# Reading an Antibody Interface on a Bacterial Nucleotidyltransferase, One Mutation at a Time

The target is a nucleotidyltransferase domain-containing protein from a Chloroflexota bacterium, shown here as a sequence that may be one domain of it: MNPRRTRQVRTRKNKRVAPREIRAVVKKITQHFDPERVILFGSYAYGKPNAFSDVDLLVVLKTHERPRAKQIEIVRALSPHPFGMDILVRTPEQLEQRIRLGDPFMQEIAQRGKVLYERPRR

The binder is an antibody Fv, a heavy chain variable domain (HC) paired with a light chain variable domain (LC), and it starts as: VH: EVQLQESGPSLVKPSQTLSLTCSVTGDSVDLGRWSWIRKFPGNKLEYMGYIHIDGNTYYHPSLKSRISITRDTSKNQYYLQLNSVTTEDTATYYCASNWQQVWGAGTTVTVSS VL: DIVLTQSPATLSVTPGDSVSLSCRASQSVVFDLHWYQQKSHESPRLLIKYAFLKMSGIPSRFSGSGSGTDFTLSINSVETEDFGMYFCQQTAHSPSTFGGGTKLEIK

Backbone model:
């Protein structure tokens, strides 16, 4: 086996996704979809991410489409993906309702999530 | 784990520019929302503004003509500049992260001749 | 600008008493209303986000309620470490604004 090929196969960096890589994805989302807010959650916001951790993003935007359909659209627009990511879409009204109803997943995002982008008001 | 610390002068003369630094550890100023808030004598709080991920800024309308919030990602710092200060700008200045979940210790600035 | 009116300006209580602090907005903020505690010579501490959502590590004696224009922070059985200033903040409208504060002090 070629030593250089073996070394390349054996070498794996335990490297989390850098902030500027996340910023580039967020910029693409904001330019193409004009969301109200993009919120980082999960291990990259309030945990200890490793090289295998996905970047978890909540995209808050108004849409008449189903959120799942919009999620697929956003995921496709970001292809090819520079790193592992999970994209979740909620309307502003859905986010409010879920927090009010005591949804523990949405409450954790509201409590601990990091707002990466917010549309300027007015 | 995230810590913010304000630094800068404690005394500034009227008409000068107030310049403050927020040094951040445990997080990157490249991401999120990084705010400046001040507390006047008498305990009135004012949200001065913030800088976001793409360098987009928001400023309180009453300050917009004389405020600037900037960052230096290589130093992991962000800054407040407030031009043409008066005695009414005497306050304790705070930097804050992520919807004010984490605040710096605050620095008191007196504007006095 | 949205004016937040906090009342009373001062509450004098004995430890163990239960209290309610009011924040009223000049127009609806839906539930984008947040509560802070600030003790003497300390920076503010976020207690409650979105009117009712307690932040991690906040004692169970604190609770928030309300929507629209009328909001309440409740402290059941005040403890000595609870004395200090309490502020509300709205983030529904630009600019974001704070209330004038309520001082919770020992009787």

Residues are numbered sequentially along each chain as shown, so antibody positions may differ from standard schemes.

The antibody sits across two target helices and a strand. HC covers the first helix, around Pro19 to Thr30, and the strand from Lys114 to Glu118. LC leans on the second helix, from Glu96 to Gln111, and reaches toward the loop that ends in Arg122. Much of this surface is positively charged, with Arg20, Arg23, Lys27, Arg100, Lys114 and Arg121 all at the site, but greasy patches lie between the charges: Pro19, Ile22, Val26 and Leu116 near HC, and Ile99 and Ala110 near LC.

Nothing here was tested at the bench: structures and binding effects alike are a model's predictions. Each variant is built on the template, the best design so far, and takes its place only if it is predicted to bind more tightly.

## The edge of CDR-H1 and the tip of CDR-H3

What happens if HC Asp27, in CDR-H1, loses its charge through D27S? In the template, Asp27 forms a salt bridge with Lys114 on the target's strand. Serine is smaller and neutral.

The variant is predicted to bind much more weakly, and the template stays. The model no longer settles on a convincing placement for the antibody, so there are no new contacts to read. The likely reason is the lost charge: serine cannot form a salt bridge with a lysine.

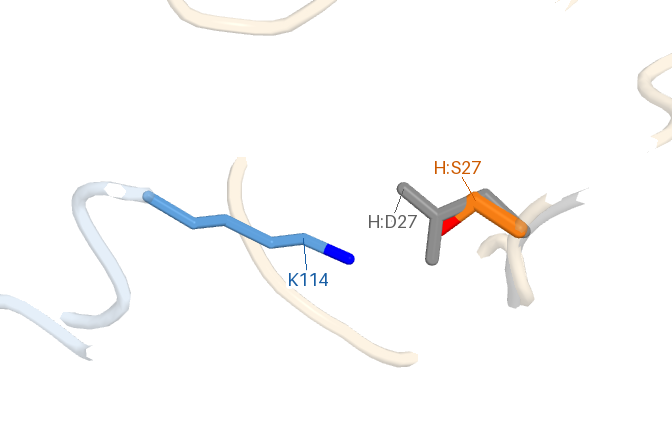
HC D27S laid onto the template's pose, with the old side chain in gray, the new one in orange and the target's Lys114 in blue. Dashes in these pictures mark polar contacts in a single prediction; the discussion ignores those that don't recur across predictions.

Can a negative charge help at the tip of CDR-H3, where Q101D changes HC Gln101? The glutamine only grazes the target, near Gln111 and Gly113.

The predicted affinity hardly moves, so the template is kept. Asp101 makes no steady contact with the target, and LC Leu53 loses its packing on the target's Ala110. With so little contact before or after, position 101 probably contributes little by itself.

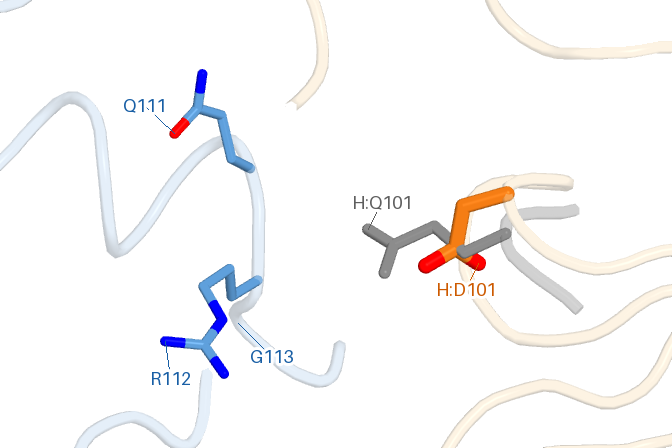
HC Q101D beside the target's Gln111, Arg112 and Gly113.

## CDR-L2 and CDR-L3 over the second helix

LC Leu53, in CDR-L2, lies against Gln107, Ala110 and Gln111 of the target's second helix. Would a small polar side chain, introduced by L53S, serve as well?

The modelled interface deteriorates, and the variant is dropped. Ser53 gains a hydrogen bond to Gln111 but gives up the packing. One polar contact probably doesn't repay the loss of a larger, greasy side chain here. Two HC contacts also disappear, Leu31 on Arg23 and Ile53 on Val26, and the contacts don't show why a change in LC would reach that far.

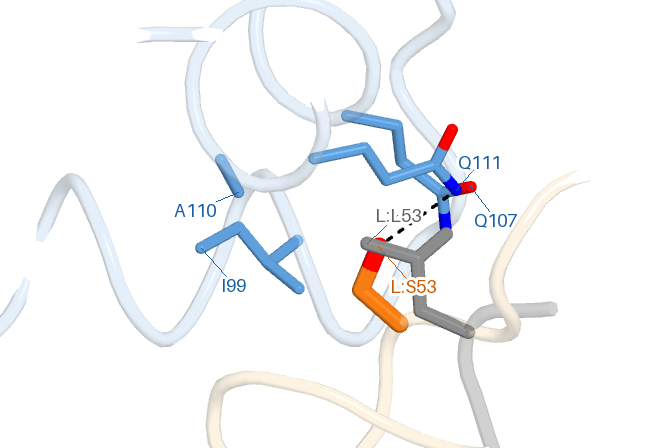
LC L53S against the target's Ile99, Gln107, Ala110 and Gln111.

Does a large aromatic ring find something to hold in CDR-L3? T91Y tests this at LC Thr91, which has only slight contact with the target's Arg121.

The variant is predicted to bind about as well as the template, which remains in place. Tyr91 has no steady contact with the target, so the added size and aromaticity appear to go unused.

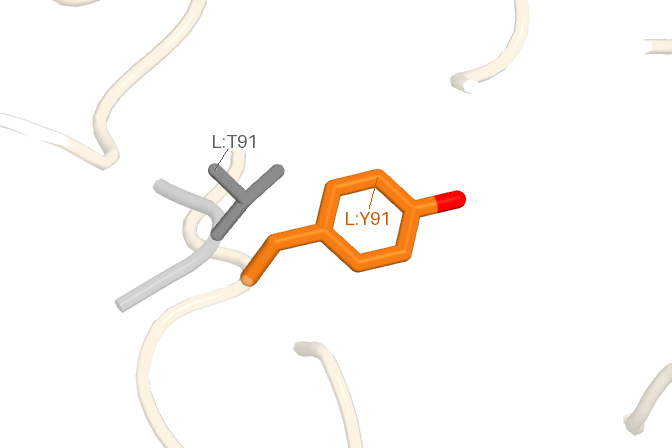
LC T91Y, with no target residue close enough to be drawn.

Two residues along, LC His93 also brushes Arg121. Could H93D, which puts a negative charge near that arginine, create a real attraction?

Predicted binding stays level, and the template is unchanged. Asp93 forms no steady contact, with Arg121 or anything else on the target. LC Phe31 does pick up packing on the target's Ile99, without a visible benefit overall. Opposite charges in the same neighborhood are evidently not enough unless they meet.

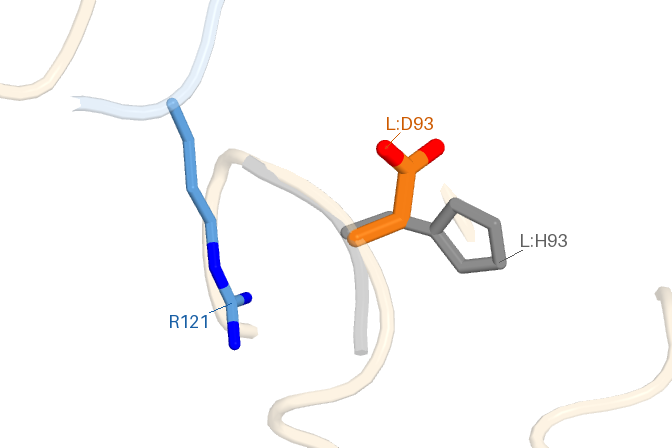
LC H93D near the target's Arg121.

Between those two positions, LC Ala92 makes a hydrogen bond to Arg121 through its backbone. What if A92E keeps that backbone in place and adds an acidic side chain?

Again the model sees no meaningful difference, and the template carries on. This time the charges do meet: Glu92 keeps the backbone hydrogen bond and adds a salt bridge with Arg121. The contacts alone don't explain why that brings no gain. One possibility is that the cost of pulling charged groups out of water offsets the new attraction.

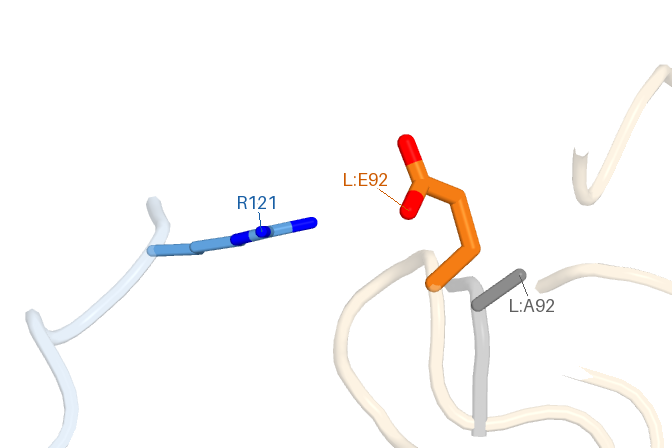
LC A92E and the target's Arg121.

## CDR-H1 and CDR-H2 between helix and strand

HC Leu31, in CDR-H1, reaches into the space between the first helix and the strand. It packs on the target's Pro19, Ile22, Arg23 and Leu116, and its backbone hydrogen-bonds to Lys114. Can L31S, with a much smaller polar side chain, hold that spot?

Predicted binding falls sharply, and the template stays. The model finds no placement it trusts, so the new contacts can't be described. Serine probably offers too little greasy surface for Pro19, Ile22 and Leu116.

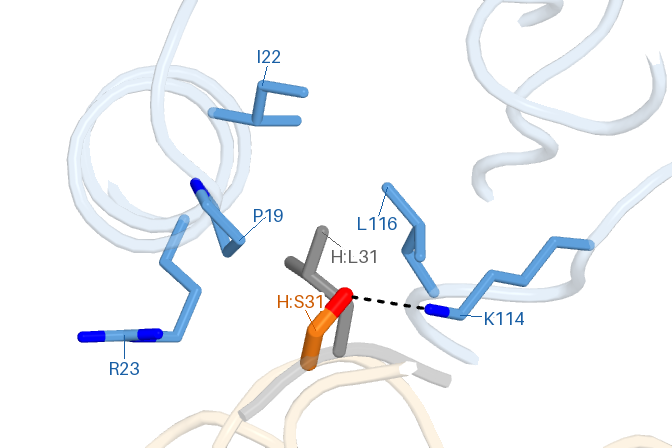
HC L31S with the target's Pro19, Ile22, Arg23, Lys114 and Leu116.

Would threonine, which has an extra methyl group, recover enough? L31T asks this against the same neighbors.

It is predicted to bind far more weakly than the template, much as serine was. Once more the model can't place the antibody with confidence. Threonine is still shorter and more polar than leucine, which probably leaves the same need unmet.

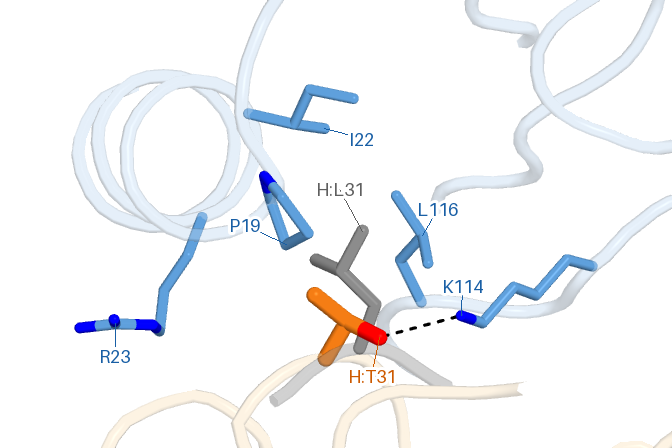
HC L31T with the target's Pro19, Ile22, Arg23, Lys114 and Leu116.

Next comes CDR-H2, where HC His52 packs on Tyr117 and Glu118 of the strand. What does H52N, a swap to a smaller polar side chain, do there?

This variant is predicted to bind more tightly, and it becomes the new template. Asn52 still packs on Tyr117, and its side chain now hydrogen-bonds to the backbone of Glu118. That new bond is a plausible source of the gain, and it evidently outweighs the packing that HC Asn98 loses on the target's Lys114.

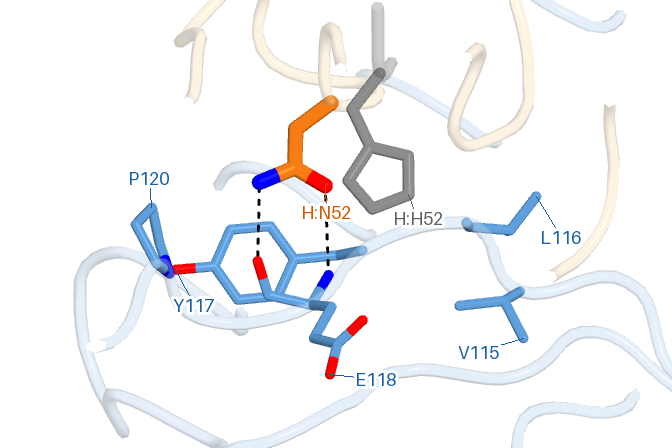
HC H52N along the target's Val115, Leu116, Tyr117, Glu118 and Pro120.

With Asn52 in place, HC Leu31 can be tested against a closer relative. Isoleucine is just as greasy and has the same number of atoms, but it branches nearer the backbone. Is L31I a fair exchange?

The model expects weaker binding, though without the collapse seen for serine and threonine, and leucine is retained. Ile31 still packs on Pro19, Ile22 and Leu116, but its contact with Arg23 and its backbone hydrogen bond to Lys114 are gone. HC Asn98 regains packing on Lys114, which doesn't make up the difference. Greasiness seems necessary at this position, and side-chain shape seems to matter as well.

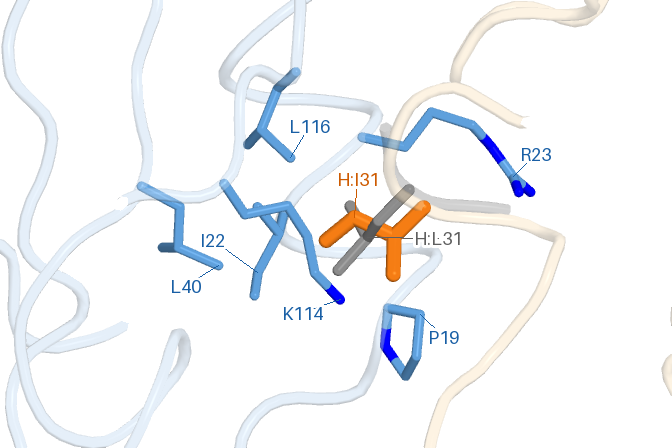
HC L31I with the target's Pro19, Ile22, Arg23, Leu40, Lys114 and Leu116.

## CDR-H3 and CDR-H1 along the strand

HC Trp99, in CDR-H3, packs on the target's Arg37 and Val115 and hydrogen-bonds to Glu118. How much does the interface rely on it? W99P replaces the large ring system with a small, rigid residue that has no side-chain hydrogen bond to offer.

Surprisingly, the predicted affinity is about the same, and the template is left as it was. Pro99 has no steady contact with the target. HC Asp30 gains packing on Pro19, which may compensate in part, but the contacts don't fully account for so small an effect.

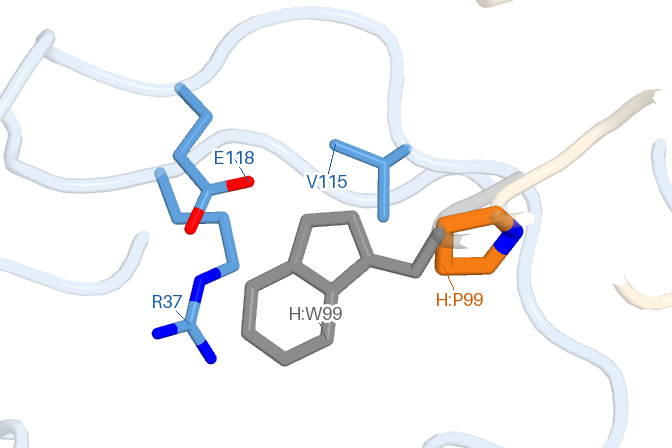
HC W99P, on the template carrying Asn52, near the target's Arg37, Val115 and Glu118.

Returning to HC Asp27 and its salt bridge with Lys114, what if the side chain is removed altogether by D27G?

Predicted binding drops steeply, and the template survives. As with serine, the model has no placement it trusts. Glycine and serine differ in size and polarity, but both lack the negative charge, which makes that charge the likeliest thing being missed.

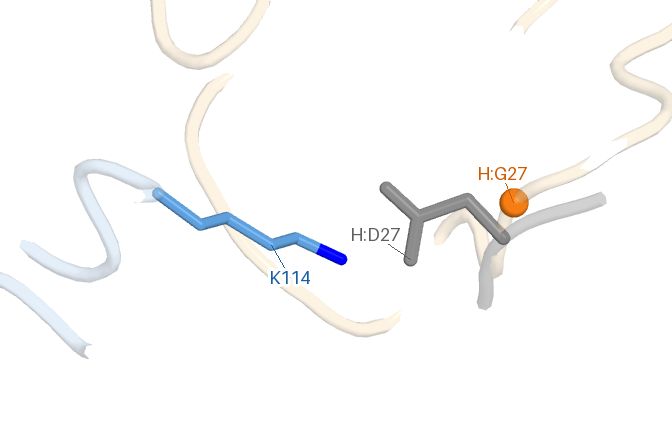
HC D27G laid onto the template's pose, with the target's Lys114.

HC Asp30, also in CDR-H1, has a salt bridge with the target's Arg23, packs on it, and hydrogen-bonds to the backbone of Arg20. D30E keeps the charge and lengthens the side chain. Does the extra reach help?

The modelled interface improves, and Glu30 joins Asn52 in the template. The longer side chain packs on Pro19, Arg20 and Arg23. Elsewhere in HC, Leu31 trades packing on Pro19 for packing on Leu40, Tyr50 hydrogen-bonds to the backbone of Glu118, and Tyr58 packs on Pro120. Greater reach across a positively charged stretch of helix is a reasonable explanation, though the salt bridge with Arg23 isn't among this variant's listed contacts.

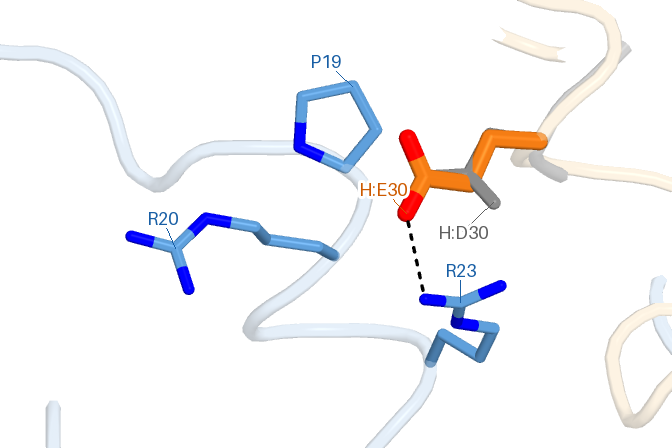
HC D30E over the target's Pro19, Arg20 and Arg23.

Does the earlier tolerance at HC Trp99 hold now that position 30 is glutamate? W99P is tried again, and the tryptophan has the same partners as before: Arg37, Val115 and Glu118.

This time the variant is predicted to bind more weakly, and Trp99 stays. Pro99 again has no steady contact. Several HC contacts go too: Ser28 on Pro19, Leu31 on Leu40, and the Tyr50 hydrogen bond to Glu118. Leu31 returns to Pro19 and LC Leu53 reaches Ile99, but the balance is negative. The tryptophan's value seems to depend on what surrounds it.

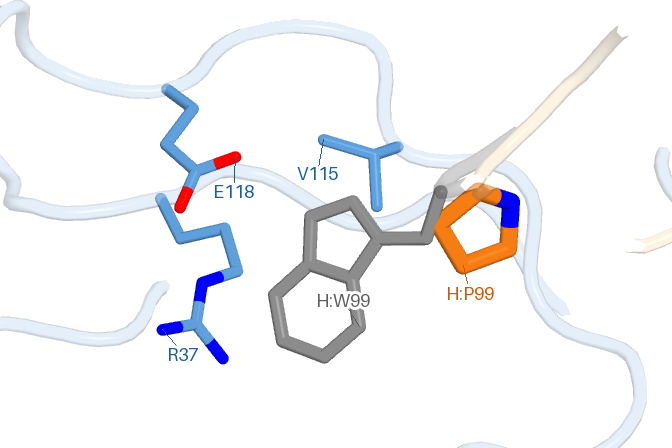
HC W99P, on the template carrying Asn52 and Glu30, near the target's Arg37, Val115 and Glu118.

HC Arg33 sits at the end of CDR-H1, facing the strand. It forms a salt bridge with the target's Glu118, packs on Glu118 and Val115, and shares a backbone-to-backbone hydrogen bond with Val115. Can R33L afford to give up the charge for a greasy side chain?

It can, according to the model: the variant is predicted to bind more tightly and becomes the template. Leu33 keeps the backbone bond and packs on Val115, Tyr117 and Glu118. HC Asp54 also gains a hydrogen bond to Thr30 on the target. Leucine probably suits Val115 and the ring of Tyr117 better than a charged arginine does, enough to cover the lost salt bridge.

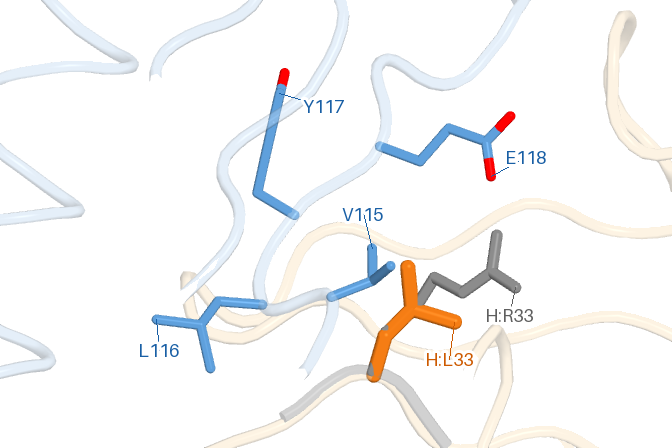
HC R33L against the target's Val115, Leu116, Tyr117 and Glu118.

## CDR-L2 and CDR-L1 at the light chain's edge

LC Phe52, in CDR-L2, packs on Ile99 and Arg100 of the second helix. Is its aromatic ring needed, or will the smaller leucine of F52L do?

The two are predicted to bind about equally well, so the template doesn't change. Leu52 keeps its packing on Arg100 but loses Ile99. HC Lys64 also ends up near the target's Arg122, a pairing of like charges that should help nothing. A greasy side chain appears to be enough here, with or without a ring.

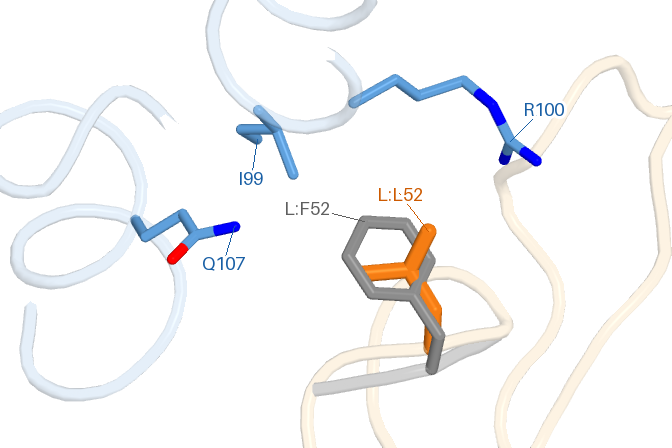
LC F52L beside the target's Ile99, Arg100 and Gln107.

LC Asp32, in CDR-L1, has no steady contact with the target. Can D32Y reach across and make one?

Predicted affinity is essentially unchanged, and the template stands. Tyr32 only skims the target's Pro92. A larger side chain adds little when it finds so little to press against.

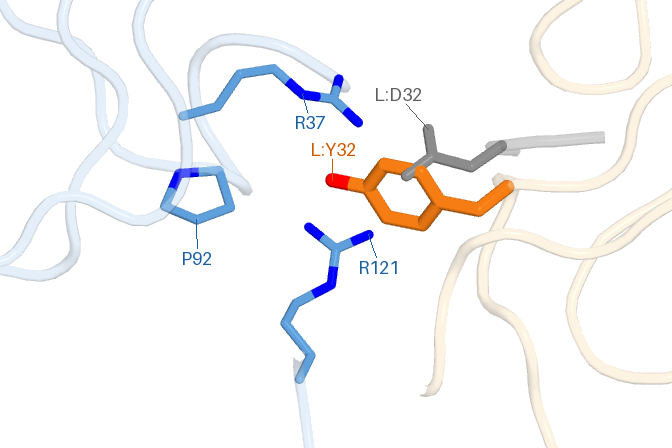
LC D32Y near the target's Arg37, Pro92 and Arg121.

The best design overall therefore carries three mutations, all in HC: H52N, D30E and R33L. It is predicted to bind far more tightly than the starting antibody, and its sequences are: VH: EVQLQESGPSLVKPSQTLSLTCSVTGDSVELGLWSWIRKFPGNKLEYMGYINIDGNTYYHPSLKSRISITRDTSKNQYYLQLNSVTTEDTATYYCASNWQQVWGAGTTVTVSS VL: DIVLTQSPATLSVTPGDSVSLSCRASQSVVFDLHWYQQKSHESPRLLIKYAFLKMSGIPSRFSGSGSGTDFTLSINSVETEDFGMYFCQQTAHSPSTFGGGTKLEIK

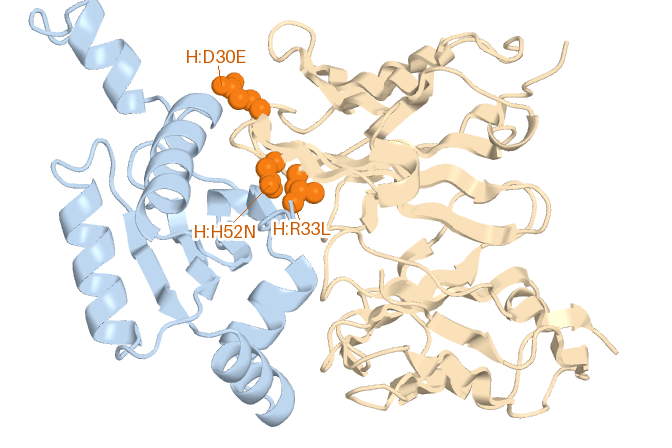
The whole final complex, with the target in pale blue, the binder in pale orange and the side chains that differ from the start as orange spheres.

## What this target wants from a binder

The predictions place most of the sensitivity in HC, where CDR-H1 and CDR-H2 meet the first helix and the strand. Position 27 favors a negative charge facing Lys114, since both neutral replacements are predicted to be very costly. Position 31 favors leucine: small polar residues fare far worse, and even isoleucine loses ground. Position 30 also favors an acid, with the longer glutamate preferred to aspartate near Arg20 and Arg23.

Along the strand, asparagine is favored over histidine at position 52, probably for its hydrogen bond to the backbone of Glu118. Leucine is favored over arginine at position 33, even beside an acidic residue. Trp99 is best kept, but with some doubt, because proline costs little on one template and clearly hurts on a later one.

LC asks for less. Position 53 favors a greasy side chain over serine, while position 52 accepts phenylalanine or leucine. In CDR-L3, neither added bulk nor added negative charge brings a predicted gain, even when a salt bridge to Arg121 forms.

The broader lesson is to match each spot rather than the average charge of the surface. The predictions favor acids where they meet Lys114 and the first helix, and greasy side chains where Pro19, Ile22, Val115 and Leu116 are exposed. They advise against neutralizing HC position 27, shrinking HC position 31, or counting on a new charge or ring at the edge to improve binding.